# Editing a nanobody against a bacterial DUF4878 protein

The target is a DUF4878 domain-containing protein from Bacteria, and the binder is a nanobody. Residues are numbered sequentially along each chain.

Target sequence: MKNTKYLSVLLAALFLFAACGKSGDSSLSDPKGSIAYQFELLKAGDVDKLKACFTERLRERITKDLVDKAKEKAGQYTIDDLFASSESGEYEGKKTTKVKMKNGRTLTTLVETDGKWLADTIWFN

Starting nanobody: QVQLVESGGGLVQSGDSLRLSCTASGRTSSIASTGWYRQAPGKRRELVADIFDTGYTSYADSVKGRFTISRDNTKDTVYLQMNSLKPEDTAVYYCNAIGKPLGGDYWGKGTQVTVSS

Structure prediction before any mutation:
Amino acid sequence: MKNTKYLSVLLAALFLFAACGKSGDSSLSDPKGSIAYQFELLKAGDVDKLKACFTERLRERITKDLVDKAKEKAGQYTIDDLFASSESGEYEGKKTTKVKMKNGRTLTTLVETDGKWLADTIWFN
Amino acid sequence: QVQLVESGGGLVQSGDSLRLSCTASGRTSSIASTGWYRQAPGKRRELVADIFDTGYTSYADSVKGRFTISRDNTKDTVYLQMNSLKPEDTAVYYCNAIGKPLGGDYWGKGTQVTVSS
């Protein structure tokens, strides 16, 4: 007794599970993935993991106080409010991506470091 | 390049107030945030307050309610108003400016604050 409905549901569940497995460090390998991960961490108030999404020069400036204040307002936005488009670039041998909002303003500049796209602007202030 | 000069340090008694100033010169429009760090003898340097080019501010838990950071853009000066000072606030206070994306990281030479009991 083989049930093709169970097989189809299993494949769909496996596909969804595989898509949902793109989190943590793997989310940083792609510019939009990096912004989405930062946004989820901000909504969660996870200061330590959020620091790791930013370039080293900024990490000490990402404090519990800053994150707690920004978390209170984060629910007003969606990922599409934050990431409308991007502009690839390069600076001093490092790949960059300027993340553009719908109104054309730059949310943040991402810098590629060892396969990870790290924000070089604290965008939630 | 950006240069930072701190002033306003000194010796005060517990409970006193003191205001530190950090005046920036050079390419000051390239600054994204200016913060105050402090370092007591034998301790790691710690961030106590930060002000961003947006006007947003942030504080360490140890100084909340007692310290206020502010900026006067007409003078390129950031202030740290320190109220209700305690002996544990004794440290060298350093001004630090972080540049806009891909920009520099600039430090002043520091100013001593000593709070006696």

Everything said here about structure or binding was computed, and none of it has been measured.

## The first and second loops, facing Arg61 and Lys69

The first variant carried two mutations, Gly35 to Trp in the first binding loop (CDR1) and Thr57 to Asn in the second (CDR2). In the starting design, Gly35 made only slight contact with the target's Arg61, while the backbone of Thr57 hydrogen-bonded to the target's Lys69. The variant came out far behind in the prediction, so the starting design remained the parent. The model found no placement it could trust, which leaves no new contacts to read. Trp is far larger than Gly and may simply not have fitted, but the two mutations were never separated.

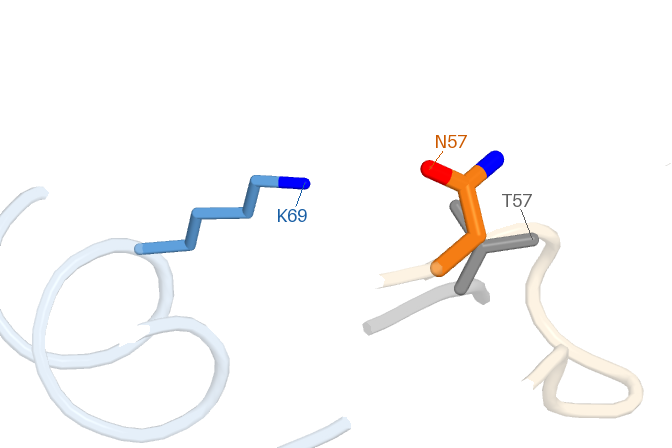
The Thr57 to Asn mutation near target Lys69, with the old side chain in gray, the new one in orange and the target in blue. These views use one predicted model apiece and draw its polar contacts as dashes; the text counts only contacts that most of the models share.

Next came a single mutation in CDR1, Ser33 to Asn. Ser33 hydrogen-bonded to the target's Arg61, a helix residue that several parts of the nanobody touch. Predicted affinity fell, and Ser33 was kept. On paper the contacts had grown: Asn33 kept the hydrogen bond and also lay against Arg61, while the binder's Tyr37 picked up contacts with the target's Glu60 and Arg61. The contacts therefore don't explain the drop. One possibility is that the larger side chain carried a cost that they don't show.

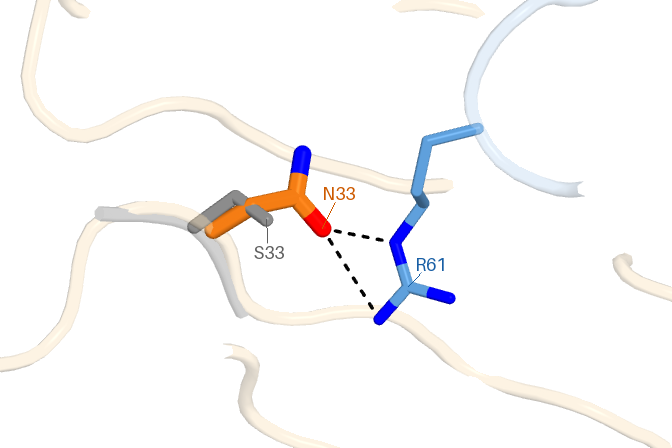
The Ser33 to Asn mutation beside target Arg61.

## The second loop, along Leu66, Lys69 and Asn125

Two neighbors in CDR2 then changed together, Tyr56 to Leu and Thr57 to Val. Tyr56 rested against the target's Leu66, Lys69 and Asn125, and Thr57 offered its backbone hydrogen bond to Lys69. This variant came out ahead in the prediction and became the new parent, carrying both mutations forward. Leu56 still touched Leu66 and Asn125 but gave up Lys69, and Val57 kept the backbone bond. The binder's Tyr37 also came up against Glu60. A greasy Leu probably suits Leu66 well, though the gain can't be divided between the two mutations.

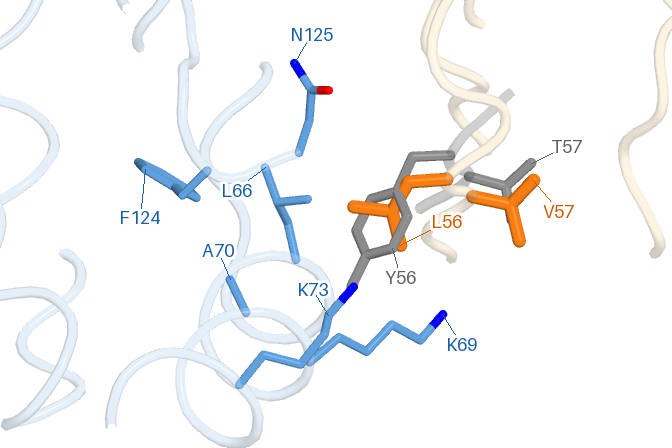
The Tyr56 to Leu and Thr57 to Val mutations, drawn with target Leu66, Lys69, Ala70, Lys73, Phe124 and Asn125.

Position 57 was then tested alone, with Val57 to Gln. Val57 met the target through its backbone, hydrogen-bonded to Lys69. By the score, the variant was level with the parent, and Val57 stayed. Gln57 made the same backbone bond. Since that bond doesn't depend on the side chain, it makes sense that trading a greasy side chain for a polar one mattered little.

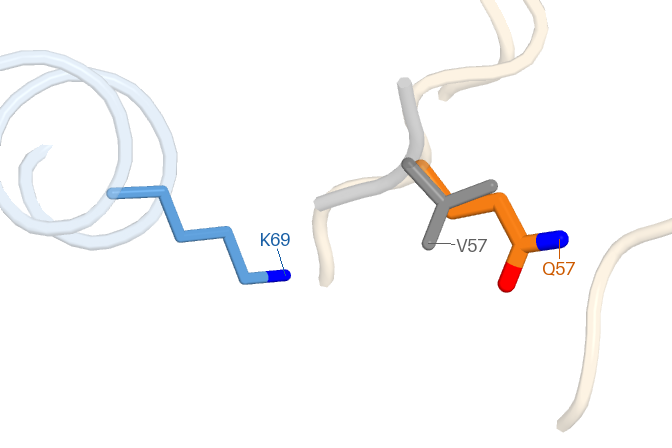
The Val57 to Gln mutation near target Lys69.

The following variant paired Phe52 to Met with Tyr59 to Asn, both in CDR2. Phe52 sat against the target's Leu66, Ile122 and Asn125, and the backbone of Tyr59 hydrogen-bonded to the target's Asp65. Predicted affinity fell a long way, and the parent stood. Met52 lost its contact with Leu66, Asn59 hardly met Asp65, and the binder's Thr54 lost its hydrogen bond to Asn125. Together these losses likely account for the result, but the share of each mutation is unknown.

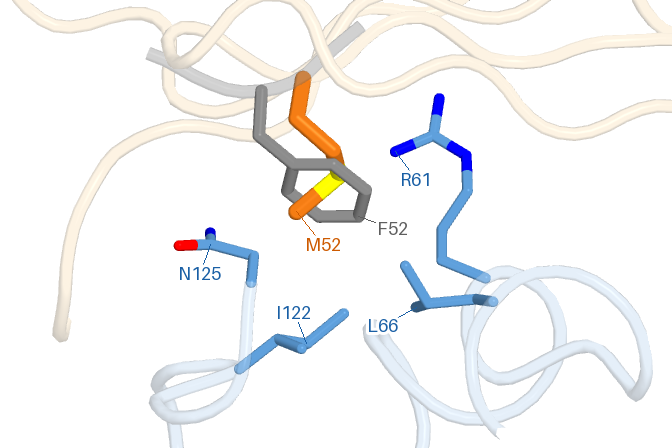
The Phe52 to Met mutation among target Arg61, Leu66, Ile122 and Asn125.

Another pair joined Ser58 to Asp in CDR2 with Gly103 to Met in the third loop (CDR3). Ser58 lay against the target's Asp65 and Leu66, and Gly103 only grazed Arg57. The variant was greatly inferior by the score, and neither mutation was kept. Again the model gave no reliable placement. A plausible reason is charge: Asp58 would put a negative group where Ser58 had touched the negative Asp65. Met103 may have contributed too.

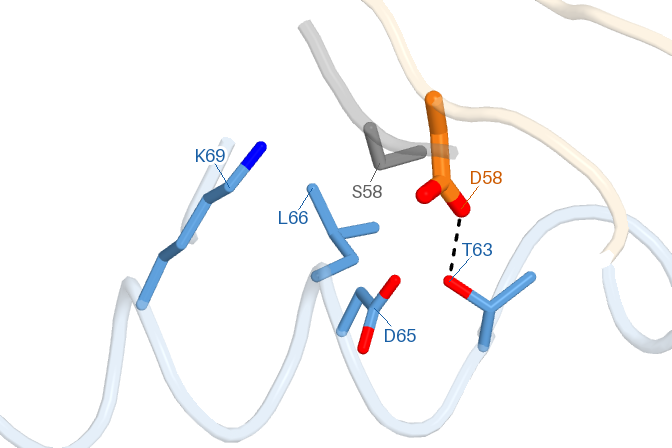
The Ser58 to Asp mutation near target Thr63, Asp65, Leu66 and Lys69.

Position 57 came up once more, this time as Val57 to Tyr alone. The parent's contact there was still the backbone hydrogen bond to Lys69. The variant came out behind in the prediction, and Val57 remained. Tyr57 made the very same backbone bond, so the listed contact says nothing about why. The bulk of the aromatic ring is one candidate, as the slimmer Gln had cost nothing.

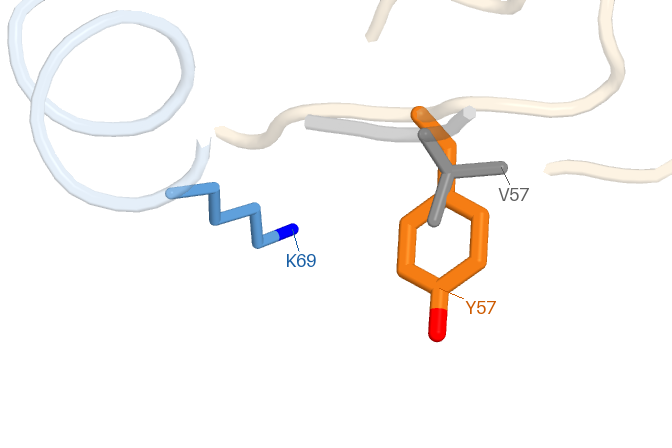
The Val57 to Tyr mutation near target Lys69.

Thr54 to Trp was also tried alone. Thr54, in CDR2, both hydrogen-bonded to the target's Asn125 and rested against it. Predicted affinity dropped sharply, and Thr54 was retained. Trp54 still lay against Asn125 but no longer hydrogen-bonded to it, while the binder's Ile98 gained contact with the target's Leu58. Asn125 is polar, and losing a polar partner for a large, mostly greasy one probably hurt.

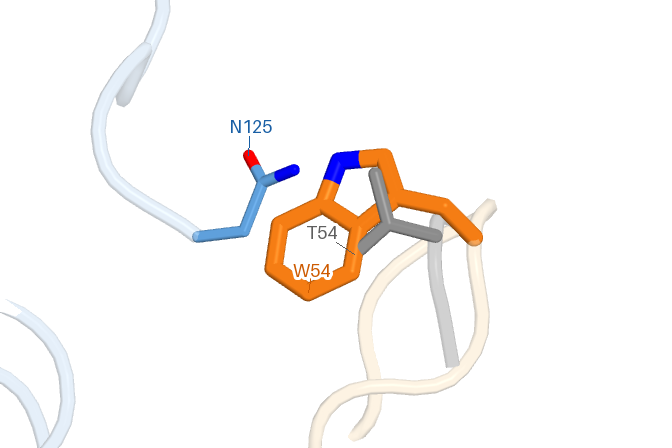
The Thr54 to Trp mutation beside target Asn125.

The next pair was Thr34 to Asn in CDR1 and Leu56 to Phe in CDR2. Thr34 made only marginal contact with Arg61, and Leu56 covered Leu66 and Asn125. By the score this variant was far inferior, so the parent was unchanged. Asn34 was as marginal as Thr34 had been. Phe56 kept both of Leu56's partners and added Lys69, although Tyr37 lost its contact with Glu60. More contact at position 56 did not bring a better prediction. The ring's size may have been a burden, but Asn34 can't be ruled out as the cause.

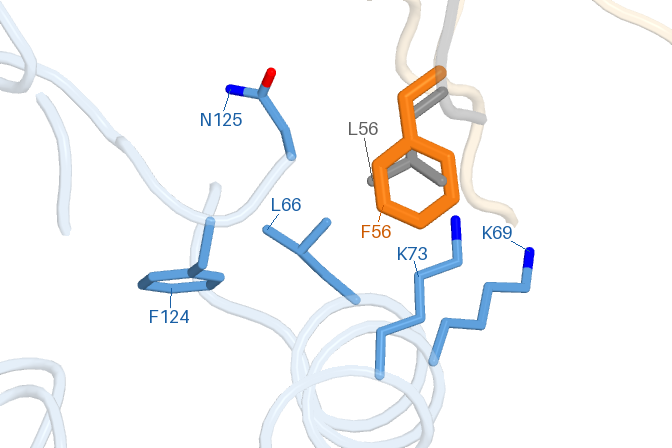
The Leu56 to Phe mutation, drawn with target Leu66, Lys69, Lys73, Phe124 and Asn125.

## The third loop, near Arg57, Tyr91 and Asp120

In CDR3, Leu102 to Gly was made alone. Leu102 rested against the target's Tyr91, and its backbone hydrogen-bonded to the target's Asp120. Predicted affinity rose by a large margin, and the Gly102 design became the new parent. This happened despite apparent losses: Gly102 scarcely met Tyr91, the bond to Asp120 went, Tyr37 lost its packing against Glu60, and Lys100 lost a backbone hydrogen bond to Arg57. The one listed gain was contact between the binder's Pro101 and Asp120. Contact lists don't account for so large a rise. Gly is small and flexible, which may have let the loop settle more easily.

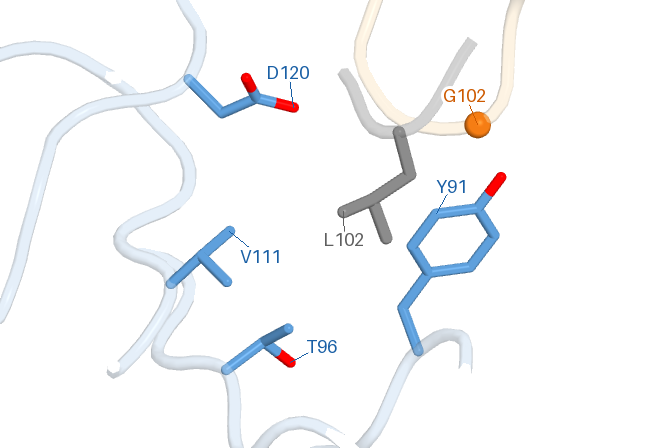
The Leu102 to Gly mutation near target Tyr91, Thr96, Val111 and Asp120.

Phe52 to Leu was then combined with Pro101 to Tyr. Phe52 touched Leu66, Ile122 and Asn125, and Pro101 now lay against the target's Thr109 and Asp120. The pair came out far behind in the prediction and was dropped. No dependable placement emerged, so its contacts can't be compared. Leu52 is smaller than Phe and has no aromatic ring, which may have weakened that patch, but Tyr101 changed at the same time.

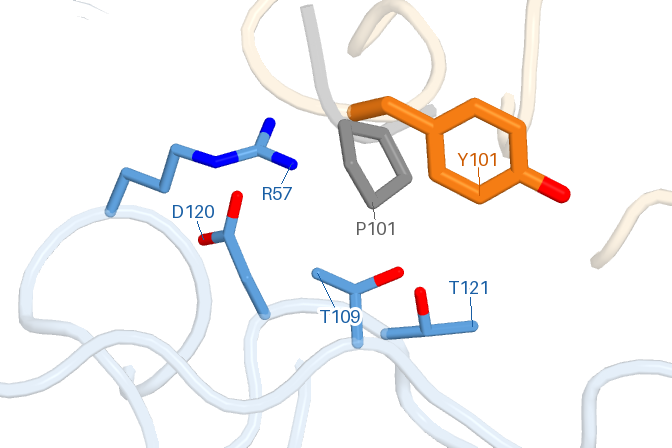
The Pro101 to Tyr mutation laid onto the earlier design's pose, with target Arg57, Thr109, Asp120 and Thr121.

Two CDR2 mutations followed, Phe52 to Tyr and Leu56 to Phe. The parent's Phe52 met Leu66, Ile122 and Asn125, and its Leu56 met Leu66 and Asn125. Predicted affinity fell, and both original residues stayed. Tyr52 kept all of its predecessor's contacts and added a side-chain hydrogen bond to the backbone of Arg61. Phe56 added Lys69, and the backbone of the binder's Asn96 hydrogen-bonded to Arg61. With nothing lost, the contacts don't explain the fall. The larger ring at 56 is a possible cost, as is the extra polar group at 52.

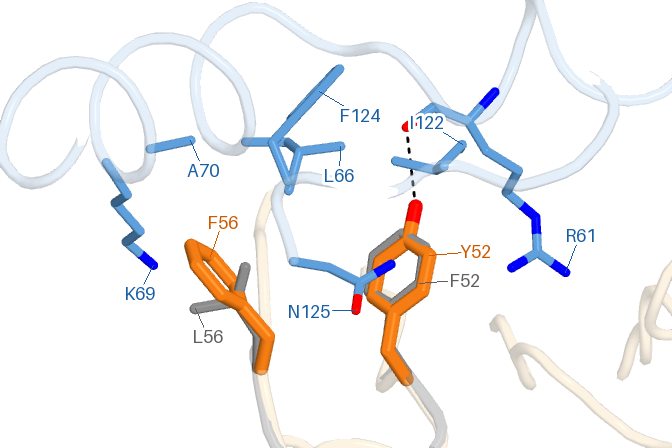
The Phe52 to Tyr and Leu56 to Phe mutations, drawn with target Arg61, Leu66, Lys69, Ala70, Ile122, Phe124 and Asn125.

Pro101 to Tyr was next tested alone. Pro101 lay against Thr109 and Asp120. The variant was inferior by the score, and Pro101 was kept. Tyr101 reached further, touching Tyr91, Thr109, Val111 and Asp120, while the binder's Asp50 lost its packing against Arg61. The wider reach evidently didn't pay for itself in the prediction, perhaps because a compact, rigid Pro had been exchanged for a bulky side chain.

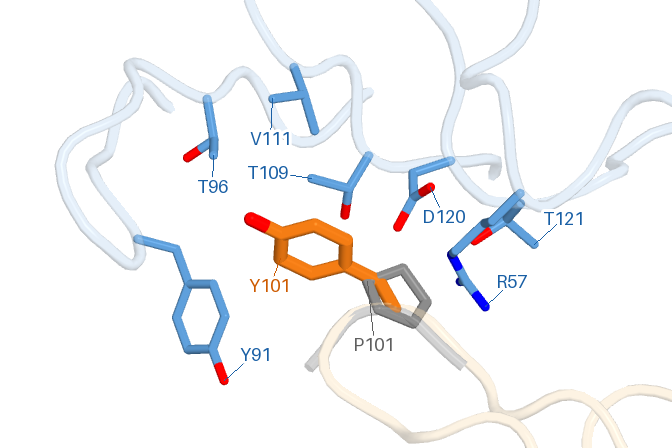
The Pro101 to Tyr mutation, drawn with target Arg57, Tyr91, Thr96, Thr109, Val111, Asp120 and Thr121.

Ile98 to Gln, also in CDR3, was another single mutation. Ile98 rested against the target's Arg57 and Arg61. The variant came out far behind in the prediction, and Ile98 remained. Gln98 kept Arg61 but exchanged Arg57 for Leu58. Tyr37 shifted its hydrogen bond from Glu60 to Arg61 and packed against Glu60, Lys100 regained a backbone hydrogen bond to Arg57, and Pro101 lost Asp120. The likely problem is that a polar side chain replaced a greasy one and ended up beside greasy Leu58.

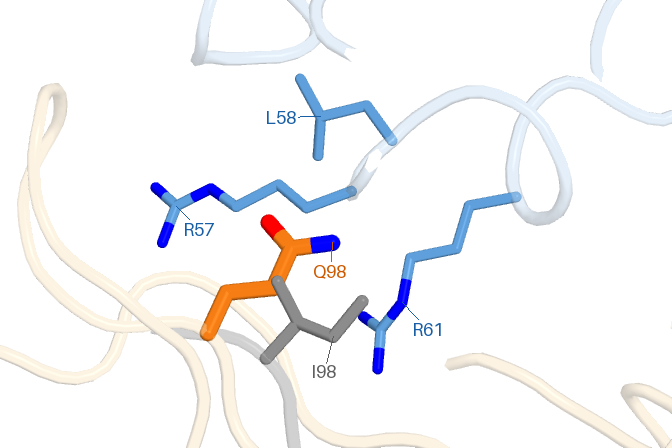
The Ile98 to Gln mutation near target Arg57, Leu58 and Arg61.

Pro101 to Tyr then returned alongside Ala32 to Ser in CDR1. Ala32 had no steady contact with the target, and Pro101 had its usual two, Thr109 and Asp120. Predicted affinity fell again, and the parent held. Ser32 still made no steady contact. Tyr101 touched Tyr91, Thr96, Thr109, Val111 and Asp120, and Ile98 gained Leu58. Against that, Tyr37 lost its hydrogen bond to Glu60, and both Leu47 and Asp50 lost packing on Arg61. Those losses around the helix may have outweighed the new contacts.

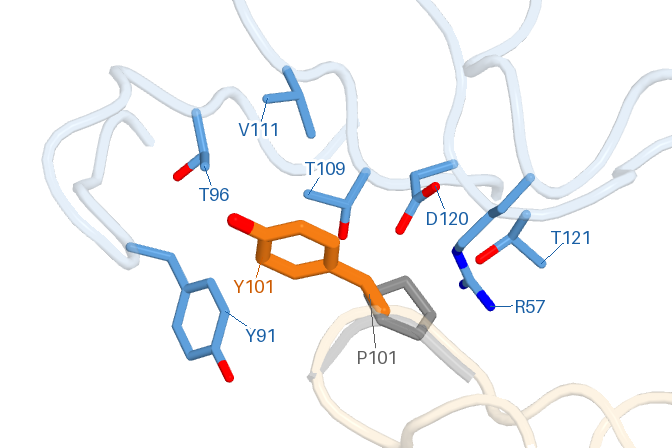
The Pro101 to Tyr mutation made alongside Ala32 to Ser, with target Arg57, Tyr91, Thr96, Thr109, Val111, Asp120 and Thr121.

The same Tyr101 was also paired with Gly103 to Gln. Pro101 again covered Thr109 and Asp120, and Gly103 had no steady contact. This variant was far inferior by the score, and neither mutation was carried on. Tyr101 touched the same five residues as before, Gln103 touched nothing steadily, and the backbone of Gly102 hydrogen-bonded to Tyr91. The contacts only grew, so they can't explain the result. Added bulk in a tight loop is a guess.

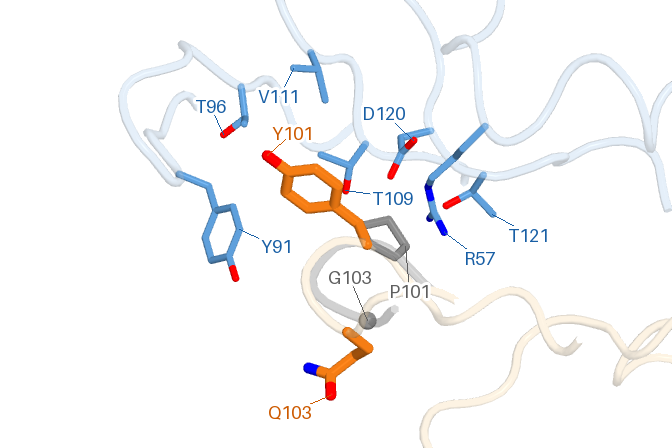
The Pro101 to Tyr and Gly103 to Gln mutations, drawn with target Arg57, Tyr91, Thr96, Thr109, Val111, Asp120 and Thr121.

## The second loop, between Asp65 and Asn125

Two CDR2 side chains were trimmed together, Leu56 to Val and Ser58 to Ala. Leu56 covered Leu66 and Asn125, and Ser58 lay against Asp65 and Leu66. The variant came out ahead in the prediction and became the new parent with both mutations. Val56 kept only Asn125, and Ala58 kept only Leu66. The contacts shrank, so they don't explain the gain. Ala may suit greasy Leu66 better than polar Ser did, but the pair was never split.

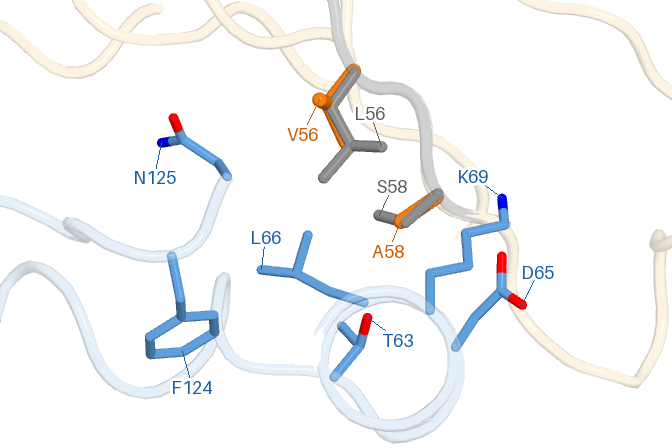
The Leu56 to Val and Ser58 to Ala mutations near target Thr63, Asp65, Leu66, Lys69, Phe124 and Asn125.

Thr54 to Ala and Tyr59 to Lys were then made together. Thr54 hydrogen-bonded to Asn125 and packed against it, and the backbone of Tyr59 hydrogen-bonded to Asp65. Predicted affinity fell steeply, and the parent was left as it was. Ala54 had no steady contact, and Lys59 hardly met Asp65 despite its opposite charge. Leu47 lost its packing on Arg61, Lys64 lost its packing on Asp65, and the binder's Asp61 came close to Asp65, which has the same charge. Tyr37 exchanged its hydrogen bond to Glu60 for packing, and the backbone of Asn96 gained a bond to Arg61. The lost polar contacts and the paired negative charges probably explain much of the fall.

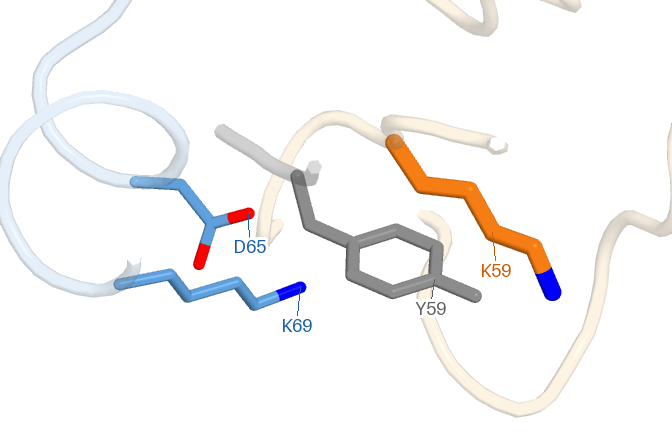
The Tyr59 to Lys mutation near target Asp65 and Lys69.

The overall best design therefore carries Val56, Val57, Ala58 and Gly102. It came out far ahead of the starting nanobody in the prediction, with a confidently modelled interface.

Final nanobody: QVQLVESGGGLVQSGDSLRLSCTASGRTSSIASTGWYRQAPGKRRELVADIFDTGVVAYADSVKGRFTISRDNTKDTVYLQMNSLKPEDTAVYYCNAIGKPGGGDYWGKGTQVTVSS

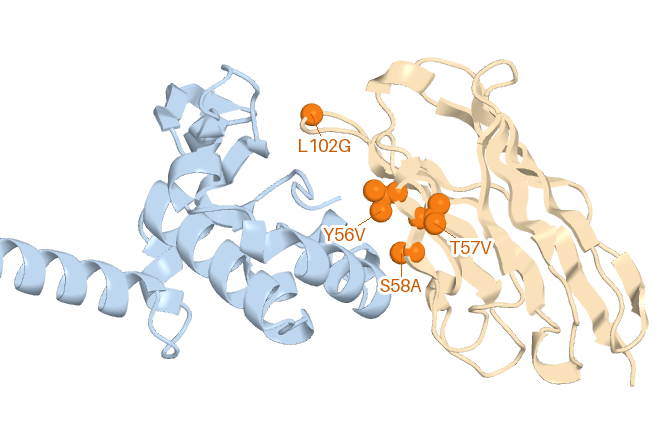
The whole final complex, with the target in pale blue, the binder in pale orange and the side chains that differ from the start as orange spheres.

## What this target wants from a binder

The predictions favor a nanobody that grips the target's helix by charge and covers the nearby greasy patch with modest side chains. Asp50 forms a salt bridge with Arg61, and Lys64 forms one with Asp65. Neither was ever mutated, so their importance is inferred from contacts alone. Ser33 also hydrogen-bonds to Arg61, and the larger Asn was predicted to be worse there.

In CDR2, Phe52 covers Leu66, Ile122 and Asn125. Met, Leu and Tyr all fell behind, though always with a second mutation. Thr54 suits polar Asn125: Trp alone did much worse, as did Ala in a pair. Position 56 seems to prefer a small greasy residue to an aromatic one, and 58 prefers Ala to a negative charge near Asp65, but both lessons come from paired mutations. Position 57 works through its backbone and tolerates Val or Gln, while Tyr was worse. Tyr59 is best left alone, since both replacements came in losing pairs that weakened its contact with Asp65.

In CDR3, the predictions favor a greasy Ile98 against Arg57 and Arg61, a compact Pro101 and a Gly at 102. The last of these is the clearest single gain. Tyr at 101 touched more of the target whenever it could be placed, yet always fell behind. Contact count alone is a poor guide here, and bulk added to these loops deserves caution.